Scientist: The target is the response regulator SirA from Cystobacterineae, possibly just one domain of it. The site is a mostly helical surface with adjoining loops, and the binder is an antibody Fv.

Target: MYEPTRHRVSAFLVDARGKACPAPIIELAKALRTHASVELWADDPAAWADLEAFGQATGHRIEWPADTQPILRAVIDRAERP

Starting binder: VH: QVQLQESGPGLVKPSETLSLTCTVSGGLSDNPFEAWGWIRQPPGKGLEWIGSINYRGTTSYNPSLKSRVTISVDTSKNQFSLKMNSMTAADTAVYYCARERLKYDKERIYLILFLLDYWGQGTLVTVSS VL: QSALTQPPSVSGAPGQRVAISCTGSSADTDGGFEAHWYQQLPRTAPKLLIYGGDLRPSGVPDRFSGSQSGTSASLVITGLQPEDEADYFCQSYDISNEATVFGTGTKVTVL

Predicted complex (target, then binder):
Amino acid sequence: MYEPTRHRVSAFLVDARGKACPAPIIELAKALRTHASVELWADDPAAWADLEAFGQATGHRIEWPADTQPILRAVIDRAERP
Amino acid sequence: QVQLQESGPGLVKPSETLSLTCTVSGGLSDNPFEAWGWIRQPPGKGLEWIGSINYRGTTSYNPSLKSRVTISVDTSKNQFSLKMNSMTAADTAVYYCARERLKYDKERIYLILFLLDYWGQGTLVTVSS
Amino acid sequence: QSALTQPPSVSGAPGQRVAISCTGSSADTDGGFEAHWYQQLPRTAPKLLIYGGDLRPSGVPDRFSGSQSGTSASLVITGLQPEDEADYFCQSYDISNEATVFGTGTKVTVL
Repeated sequence: MYEPTRHRVSAFLVDARGKACPAPIIELAKALRTHASVELWADDPAAWADLEAFGQATGHRIEWPADTQPILRAVIDRAERP
Repeated sequence: QVQLQESGPGLVKPSETLSLTCTVSGGLSDNPFEAWGWIRQPPGKGLEWIGSINYRGTTSYNPSLKSRVTISVDTSKNQFSLKMNSMTAADTAVYYCARERLKYDKERIYLILFLLDYWGQGTLVTVSS
Repeated sequence: QSALTQPPSVSGAPGQRVAISCTGSSADTDGGFEAHWYQQLPRTAPKLLIYGGDLRPSGVPDRFSGSQSGTSASLVITGLQPEDEADYFCQSYDISNEATVFGTGTKVTVL
């Protein structure tokens, strides 16, 4: 079981369970404006694919959960500016 | 490049259902940063967003119209459609389809929300008895 | 959810500067108000003119510029030309209602 702050000084939690895509990604993006590390919780089945596309578009690093649970719990680290 | 074209009847009787289709050349993609919207404009008046749908069928609707609007998508035909029940003369308008998108600005570390970058040419729908 | 407020009309002579305001509700978001702008020439579909408050798509002349602060945005046209005579609409996204919202529209007249 992954704990959100085990290896980080702080990871800001975005709890987007109950929200349909693209709402979880919109809330994640808002949080990343002010937080370098964000943990996202989402339960829309589409959230996995949406988060993958988000990571590709933004260059942010995504730490994916180790198992295939019905709730997505991922940690996103903001890419540094060039 | 993306081109959108509206199709459907230009005349609808009061109380009947409007049915419009938008065909997207270049195809509907499964891009989570895209949605497909309907907007209307009564003659001489402003723009009113009706609603949108994404590739997977998730919809959002203007709260003032939600009770009588259904938007659907047919990805095999690269089309999305509008149905609006209980039409009245006040619903006479040009109806547009458009692509809505989210766009990432990496300099600002910022996700720009739902700009409408491609529009169909519009189709006039008249509600007349 | 109310339409964004714009003046109904503005006018200027060729070569002059005109500005169009767009005002939203302060309840629209944490993270601020973000406006996109559309130009609608007579009997044509709207066309994206400015997005993200101040960004210009390819092909839009640099005499069109945008800015925003708080719950307000502004579109500025410098060096006004006769072909700029059109309707202009702002638009934002209301995150809490998951809804796109247009402004009331502004007619620009070139004298």

Colleague: Every structure and binding effect here comes from computation, not experiment. Numbering is sequential along each chain. I label binder residues heavy or light; the rest are the target's.

Scientist: The first trial puts lysine in place of heavy Arg56, which touches Ala46 and forms a salt bridge with Asp50, and methionine in place of heavy Arg108, which has no stable contact. Does this damage binding?

Colleague: It does; predicted binding suffers greatly. Lysine keeps the salt bridge but loses Ala46, and methionine only grazes Arg81. Neither change can be blamed individually.

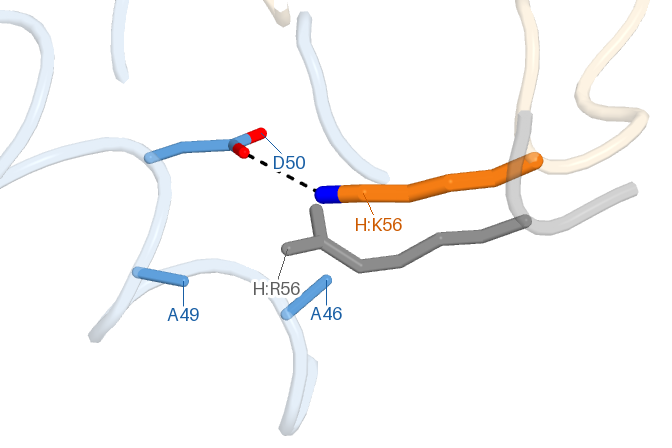
Lysine in place of heavy Arg56 near Ala46, Ala49 and Asp50, with the old side chain gray, the new orange and target residues blue. The close-ups each come from a single predicted structure, whose polar contacts are dashed; the text goes by what most predictions agree on, which may be fewer bonds.

Scientist: Is there any benefit from phenylalanine alone in place of heavy Arg56?

Colleague: None; it's a predicted liability. The ring holds neither Ala46 nor Asp50, probably because this acidic spot needs a positive partner.

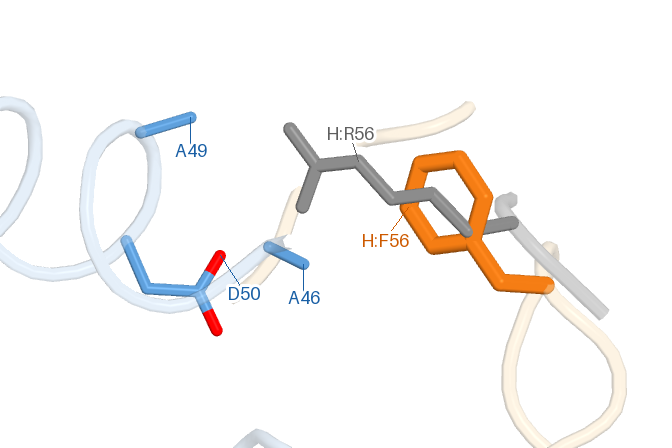
Phenylalanine in place of heavy Arg56, with Ala46, Ala49 and Asp50.

Scientist: Heavy Leu111 rests against Ala29. Does methionine in its place weaken or strengthen binding?

Colleague: It strengthens predicted binding, so this becomes the parent sequence for further changes. Methionine keeps Ala29, reaches Phe54 and gains a backbone hydrogen bond to Arg33. Its longer, flexible chain probably suits this nonpolar patch, though other contacts shift too.

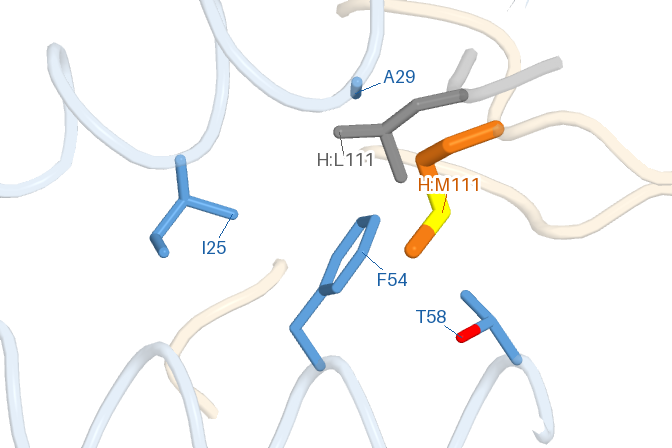
Methionine in place of heavy Leu111, with Ile25, Ala29, Phe54 and Thr58.

Scientist: Light Glu34 forms a salt bridge with Arg33. With leucine in its place, does the variant bind more tightly than the parent sequence?

Colleague: No, less tightly in the model. Leucine makes no lasting contact, and heavy Met111 loses its hydrogen bond to Arg33. The missing charge pair is the likely cause.

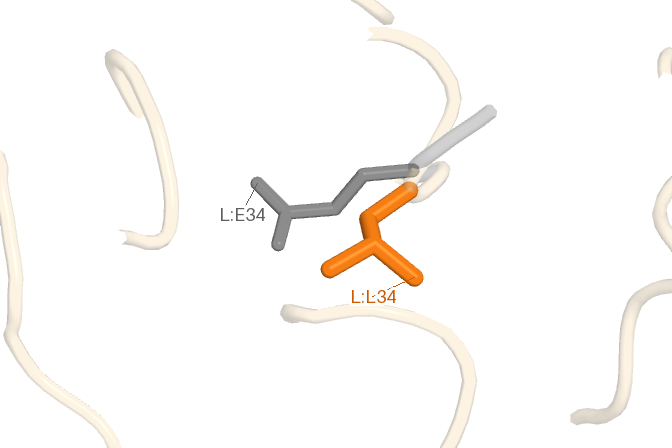
Leucine in place of light Glu34, with the old binder overlaid on the new pose.

Scientist: Light Tyr93 lies against Ile26. Does methionine in its place make the binder stick better?

Colleague: No, predicted binding worsens. Methionine misses Ile26, and heavy Leu113 loses it too while picking up Arg33. The ring may help organize the packing around Ile26.

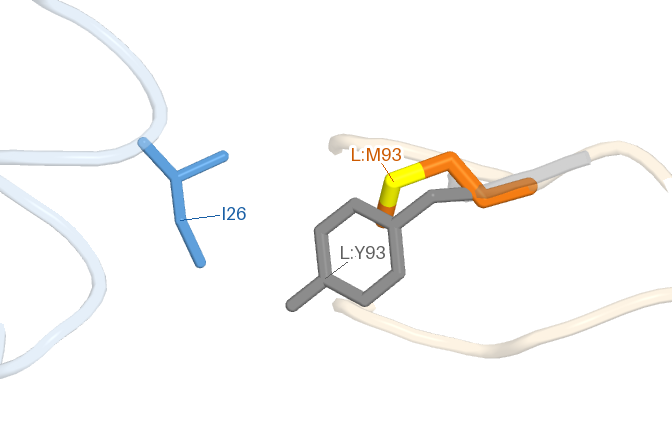
Methionine in place of light Tyr93, with Ile26.

Scientist: Take phenylalanine in place of heavy Arg56, Asp50's partner, plus glutamine in place of light Gly32, whose backbone hydrogen-bonds to Lys30. Does that impair binding?

Colleague: Yes, computed binding is severely impaired. Phenylalanine again finds no partner, and glutamine only brushes Lys30 and Thr34. Phenylalanine alone costs less, suggesting that glutamine adds harm, although the parent sequences differ.

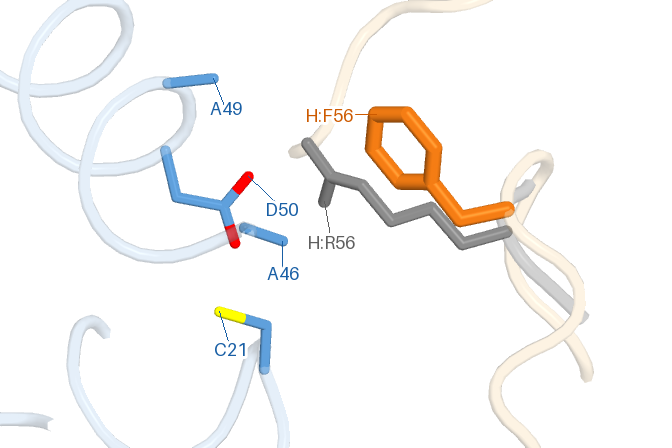
Phenylalanine in place of heavy Arg56, with Cys21, Ala46, Ala49 and Asp50.

Scientist: Heavy Leu113 touches Ile26 and Lys30, and light Tyr93 touches Ile26. Do proline in place of the leucine and isoleucine in place of the tyrosine damage binding?

Colleague: They do; predicted binding suffers badly. The complex cannot be modelled reliably, so the new contacts are unknown. Proline might distort the loop, and both changes could disturb packing against Ile26.

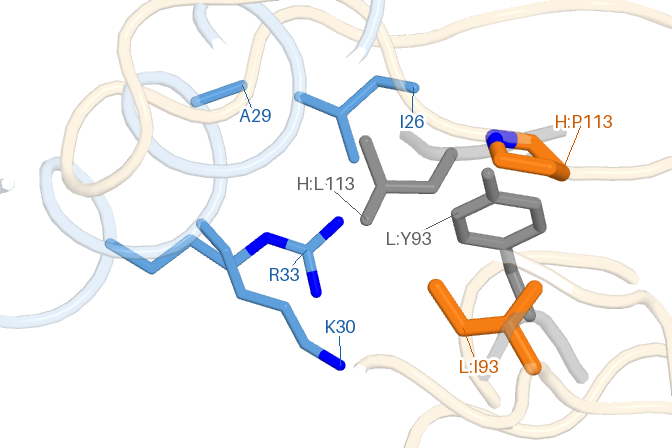
Proline in place of heavy Leu113 and isoleucine in place of light Tyr93, overlaid on the earlier pose with Ile26, Ala29, Lys30 and Arg33.

Scientist: Any benefit from alanine in place of light Glu34, Arg33's partner?

Colleague: None; the model makes it a liability. Alanine has no stable hold on the target. With small and large nonpolar replacements both losing ground, the charge probably matters.

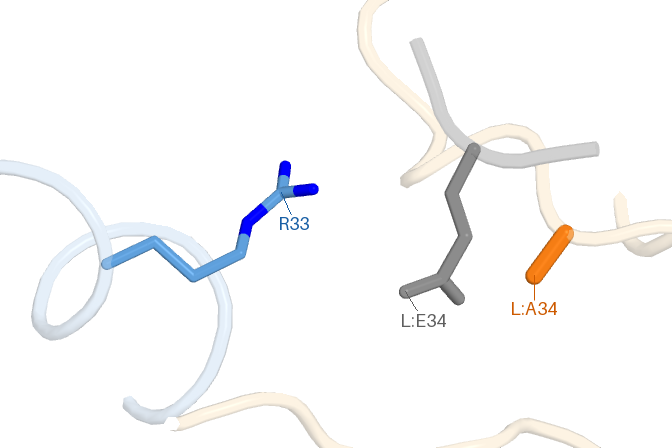
Alanine in place of light Glu34, with Arg33.

Scientist: Heavy Met111 contacts Ala29, Phe54 and Arg33. Does aspartate in its place weaken or strengthen binding?

Colleague: It weakens predicted binding. Aspartate keeps those contacts and adds a hydrogen bond to His60, so its own contacts don't explain the loss. Burying a charge in a nonpolar patch may cost more than that bond repays.

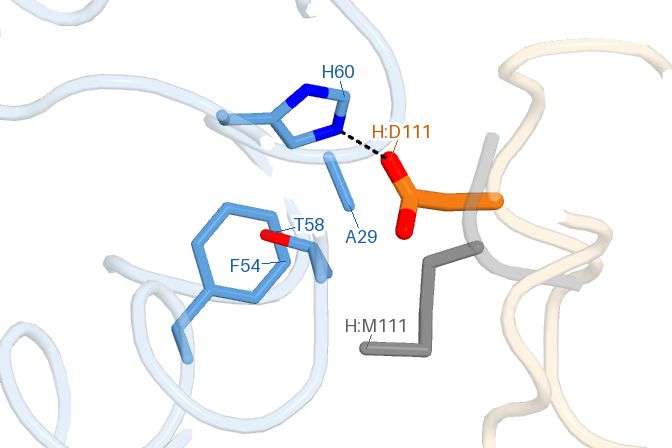
Aspartate in place of heavy Met111, with Ala29, Phe54, Thr58 and His60.

Scientist: Consider phenylalanine in place of both heavy Ala35, which has no regular contact, and heavy Tyr104, which touches Thr58 and hydrogen-bonds to its backbone. Does this bind more tightly than the parent sequence?

Colleague: Yes, more tightly by prediction, and both changes carry forward. Heavy Phe35 reaches Pro22, while heavy Phe104 loses the hydrogen bond but lies against Thr58 and His60. Heavy Phe33 also gains Ile25 and Asp50. Broader packing probably helps, but neither change can take the credit alone.

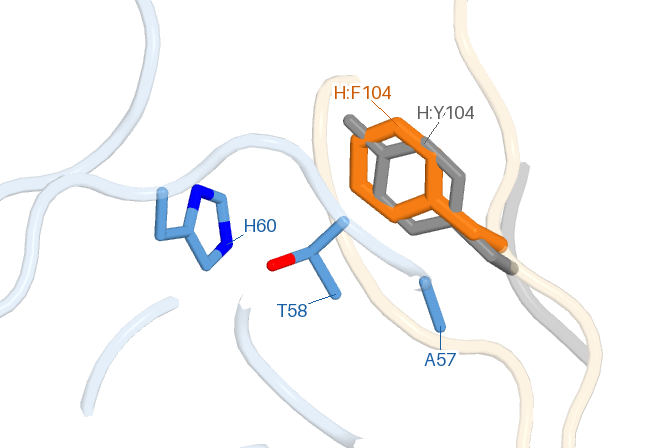
Phenylalanine in place of heavy Tyr104, with Ala57, Thr58 and His60.

Scientist: Light Asp28 grazes Lys30, and light Gly31 grazes Lys30 and Arg33. Do glutamine in place of the aspartate and aspartate in place of the glycine make the binder stick better?

Colleague: No, predicted binding stays roughly level, and the parent sequence stands. Glutamine makes no lasting contact, while the new aspartate makes a backbone hydrogen bond to Lys30. Moving a negative charge along this loop may alter little overall.

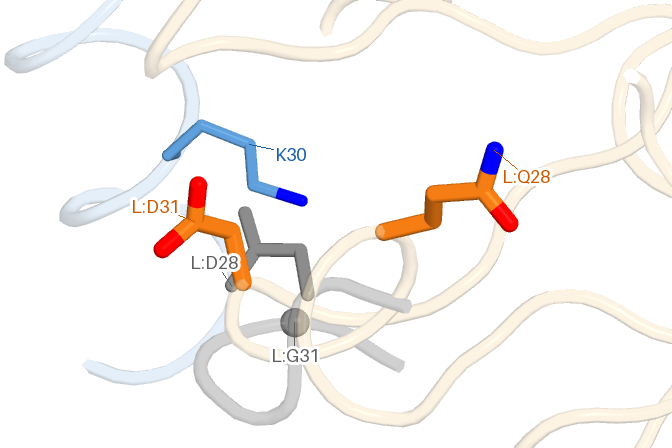
Glutamine in place of light Asp28 and aspartate in place of light Gly31 near Lys30, with the old binder overlaid on the new pose.

Scientist: Light Asp30 only brushes Lys30. Does leucine in its place impair binding?

Colleague: No, modelled binding is about the same, and the change isn't kept. Leucine doesn't engage the target, and Lys30 trades light Ile95 for light Phe33. This side chain seems to contribute little.

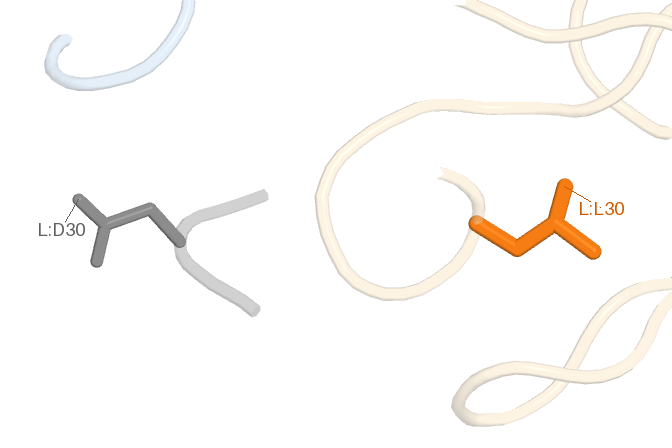
Leucine in place of light Asp30, with the old binder overlaid on the new pose.

Scientist: Next come valine in place of heavy Leu102, which touches Ile26, and tryptophan in place of light Glu34, which pairs with Arg33. Do they damage binding?

Colleague: They do; predicted binding falls sharply. Both contacts disappear, as does heavy Met111's hydrogen bond to Arg33. Losing the salt bridge probably hurts again, but the shorter valine's share is unclear.

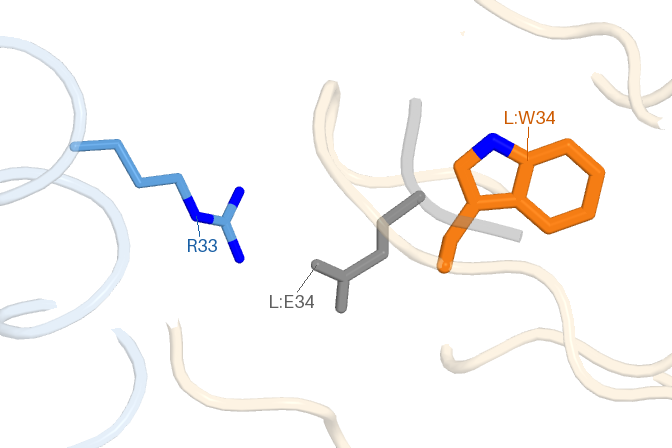
Tryptophan in place of light Glu34, with Arg33.

Scientist: Heavy Tyr110 leans on Arg33. Any benefit from glutamate in its place?

Colleague: Yes, a predicted benefit, and it joins the parent sequence. Glutamate keeps the packing and adds a salt bridge, while heavy Met111 picks up Ala29. A second acidic partner for Arg33 likely explains the gain.

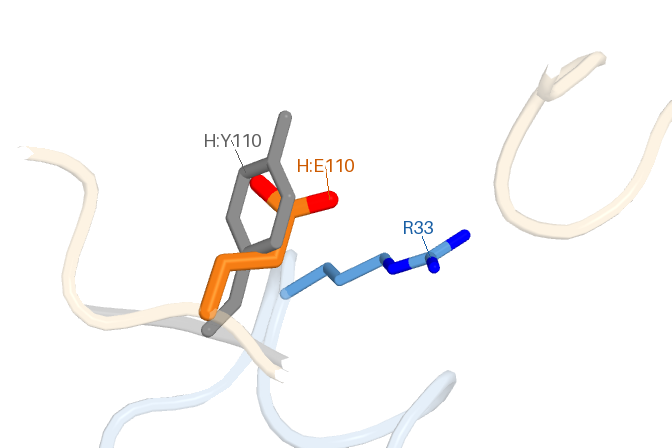
Glutamate in place of heavy Tyr110, with Arg33.

Scientist: Heavy Phe114 sits against Ile26, and light Asp28 skims Lys30. Do threonine in place of the phenylalanine and asparagine in place of the aspartate weaken or strengthen binding?

Colleague: They weaken computed binding. Threonine scarcely reaches Ile26, and asparagine has no stable contact. Reduced nonpolar cover of Ile26 is a plausible cause, though the changes aren't separated.

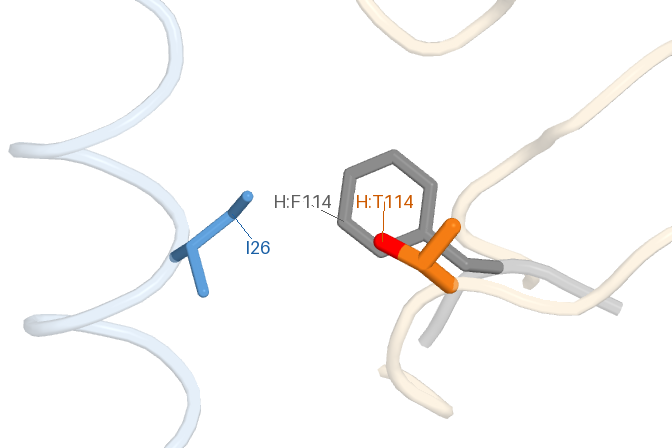
Threonine in place of heavy Phe114, with Ile26.

Scientist: Which design is best overall?

Colleague: The one carrying heavy Phe35, Phe104, Glu110 and Met111, with the light chain unchanged. It is predicted to bind far better than the starting design, and its interface is confidently modelled.

Final binder: VH: QVQLQESGPGLVKPSETLSLTCTVSGGLSDNPFEFWGWIRQPPGKGLEWIGSINYRGTTSYNPSLKSRVTISVDTSKNQFSLKMNSMTAADTAVYYCARERLKFDKERIEMILFLLDYWGQGTLVTVSS VL: QSALTQPPSVSGAPGQRVAISCTGSSADTDGGFEAHWYQQLPRTAPKLLIYGGDLRPSGVPDRFSGSQSGTSASLVITGLQPEDEADYFCQSYDISNEATVFGTGTKVTVL

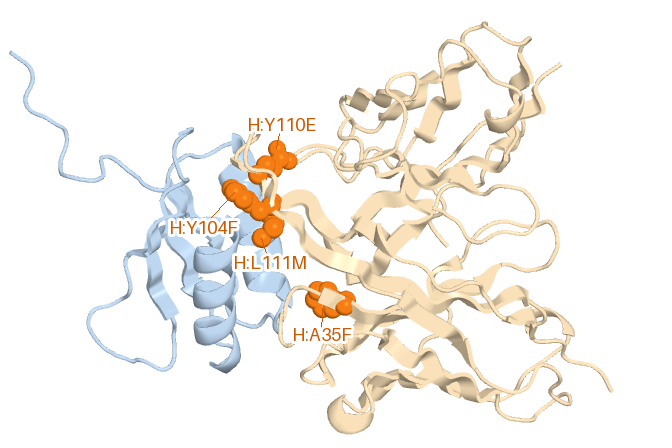
The final complex, with the target pale blue, the binder pale orange and side chains that differ from the start as orange spheres.

Scientist: So what does this target want from a binder?

Colleague: The predictions favor nonpolar packing supported by matched charges. Arg33 prefers acidic partners, light Glu34 and heavy Glu110, while Asp50 pairs with heavy Arg56. Ile26 favors bulky nonpolar neighbors, namely heavy Leu102, Leu113 and Phe114, with light Tyr93 also worth keeping. Flexible heavy Met111 suits Ala29 and Phe54. Aromatic rings extend the packing: heavy Phe33 against Ile25 and Phe54 and, supported only as a pair, heavy Phe35 against Pro22 and heavy Phe104 against Thr58 and His60.

Light positions 28, 30 and 31 appear more tolerant. The predictions argue against removing the salt bridges, thinning the packing around Ile26, or placing an acid at heavy position 111, even when it adds a hydrogen bond.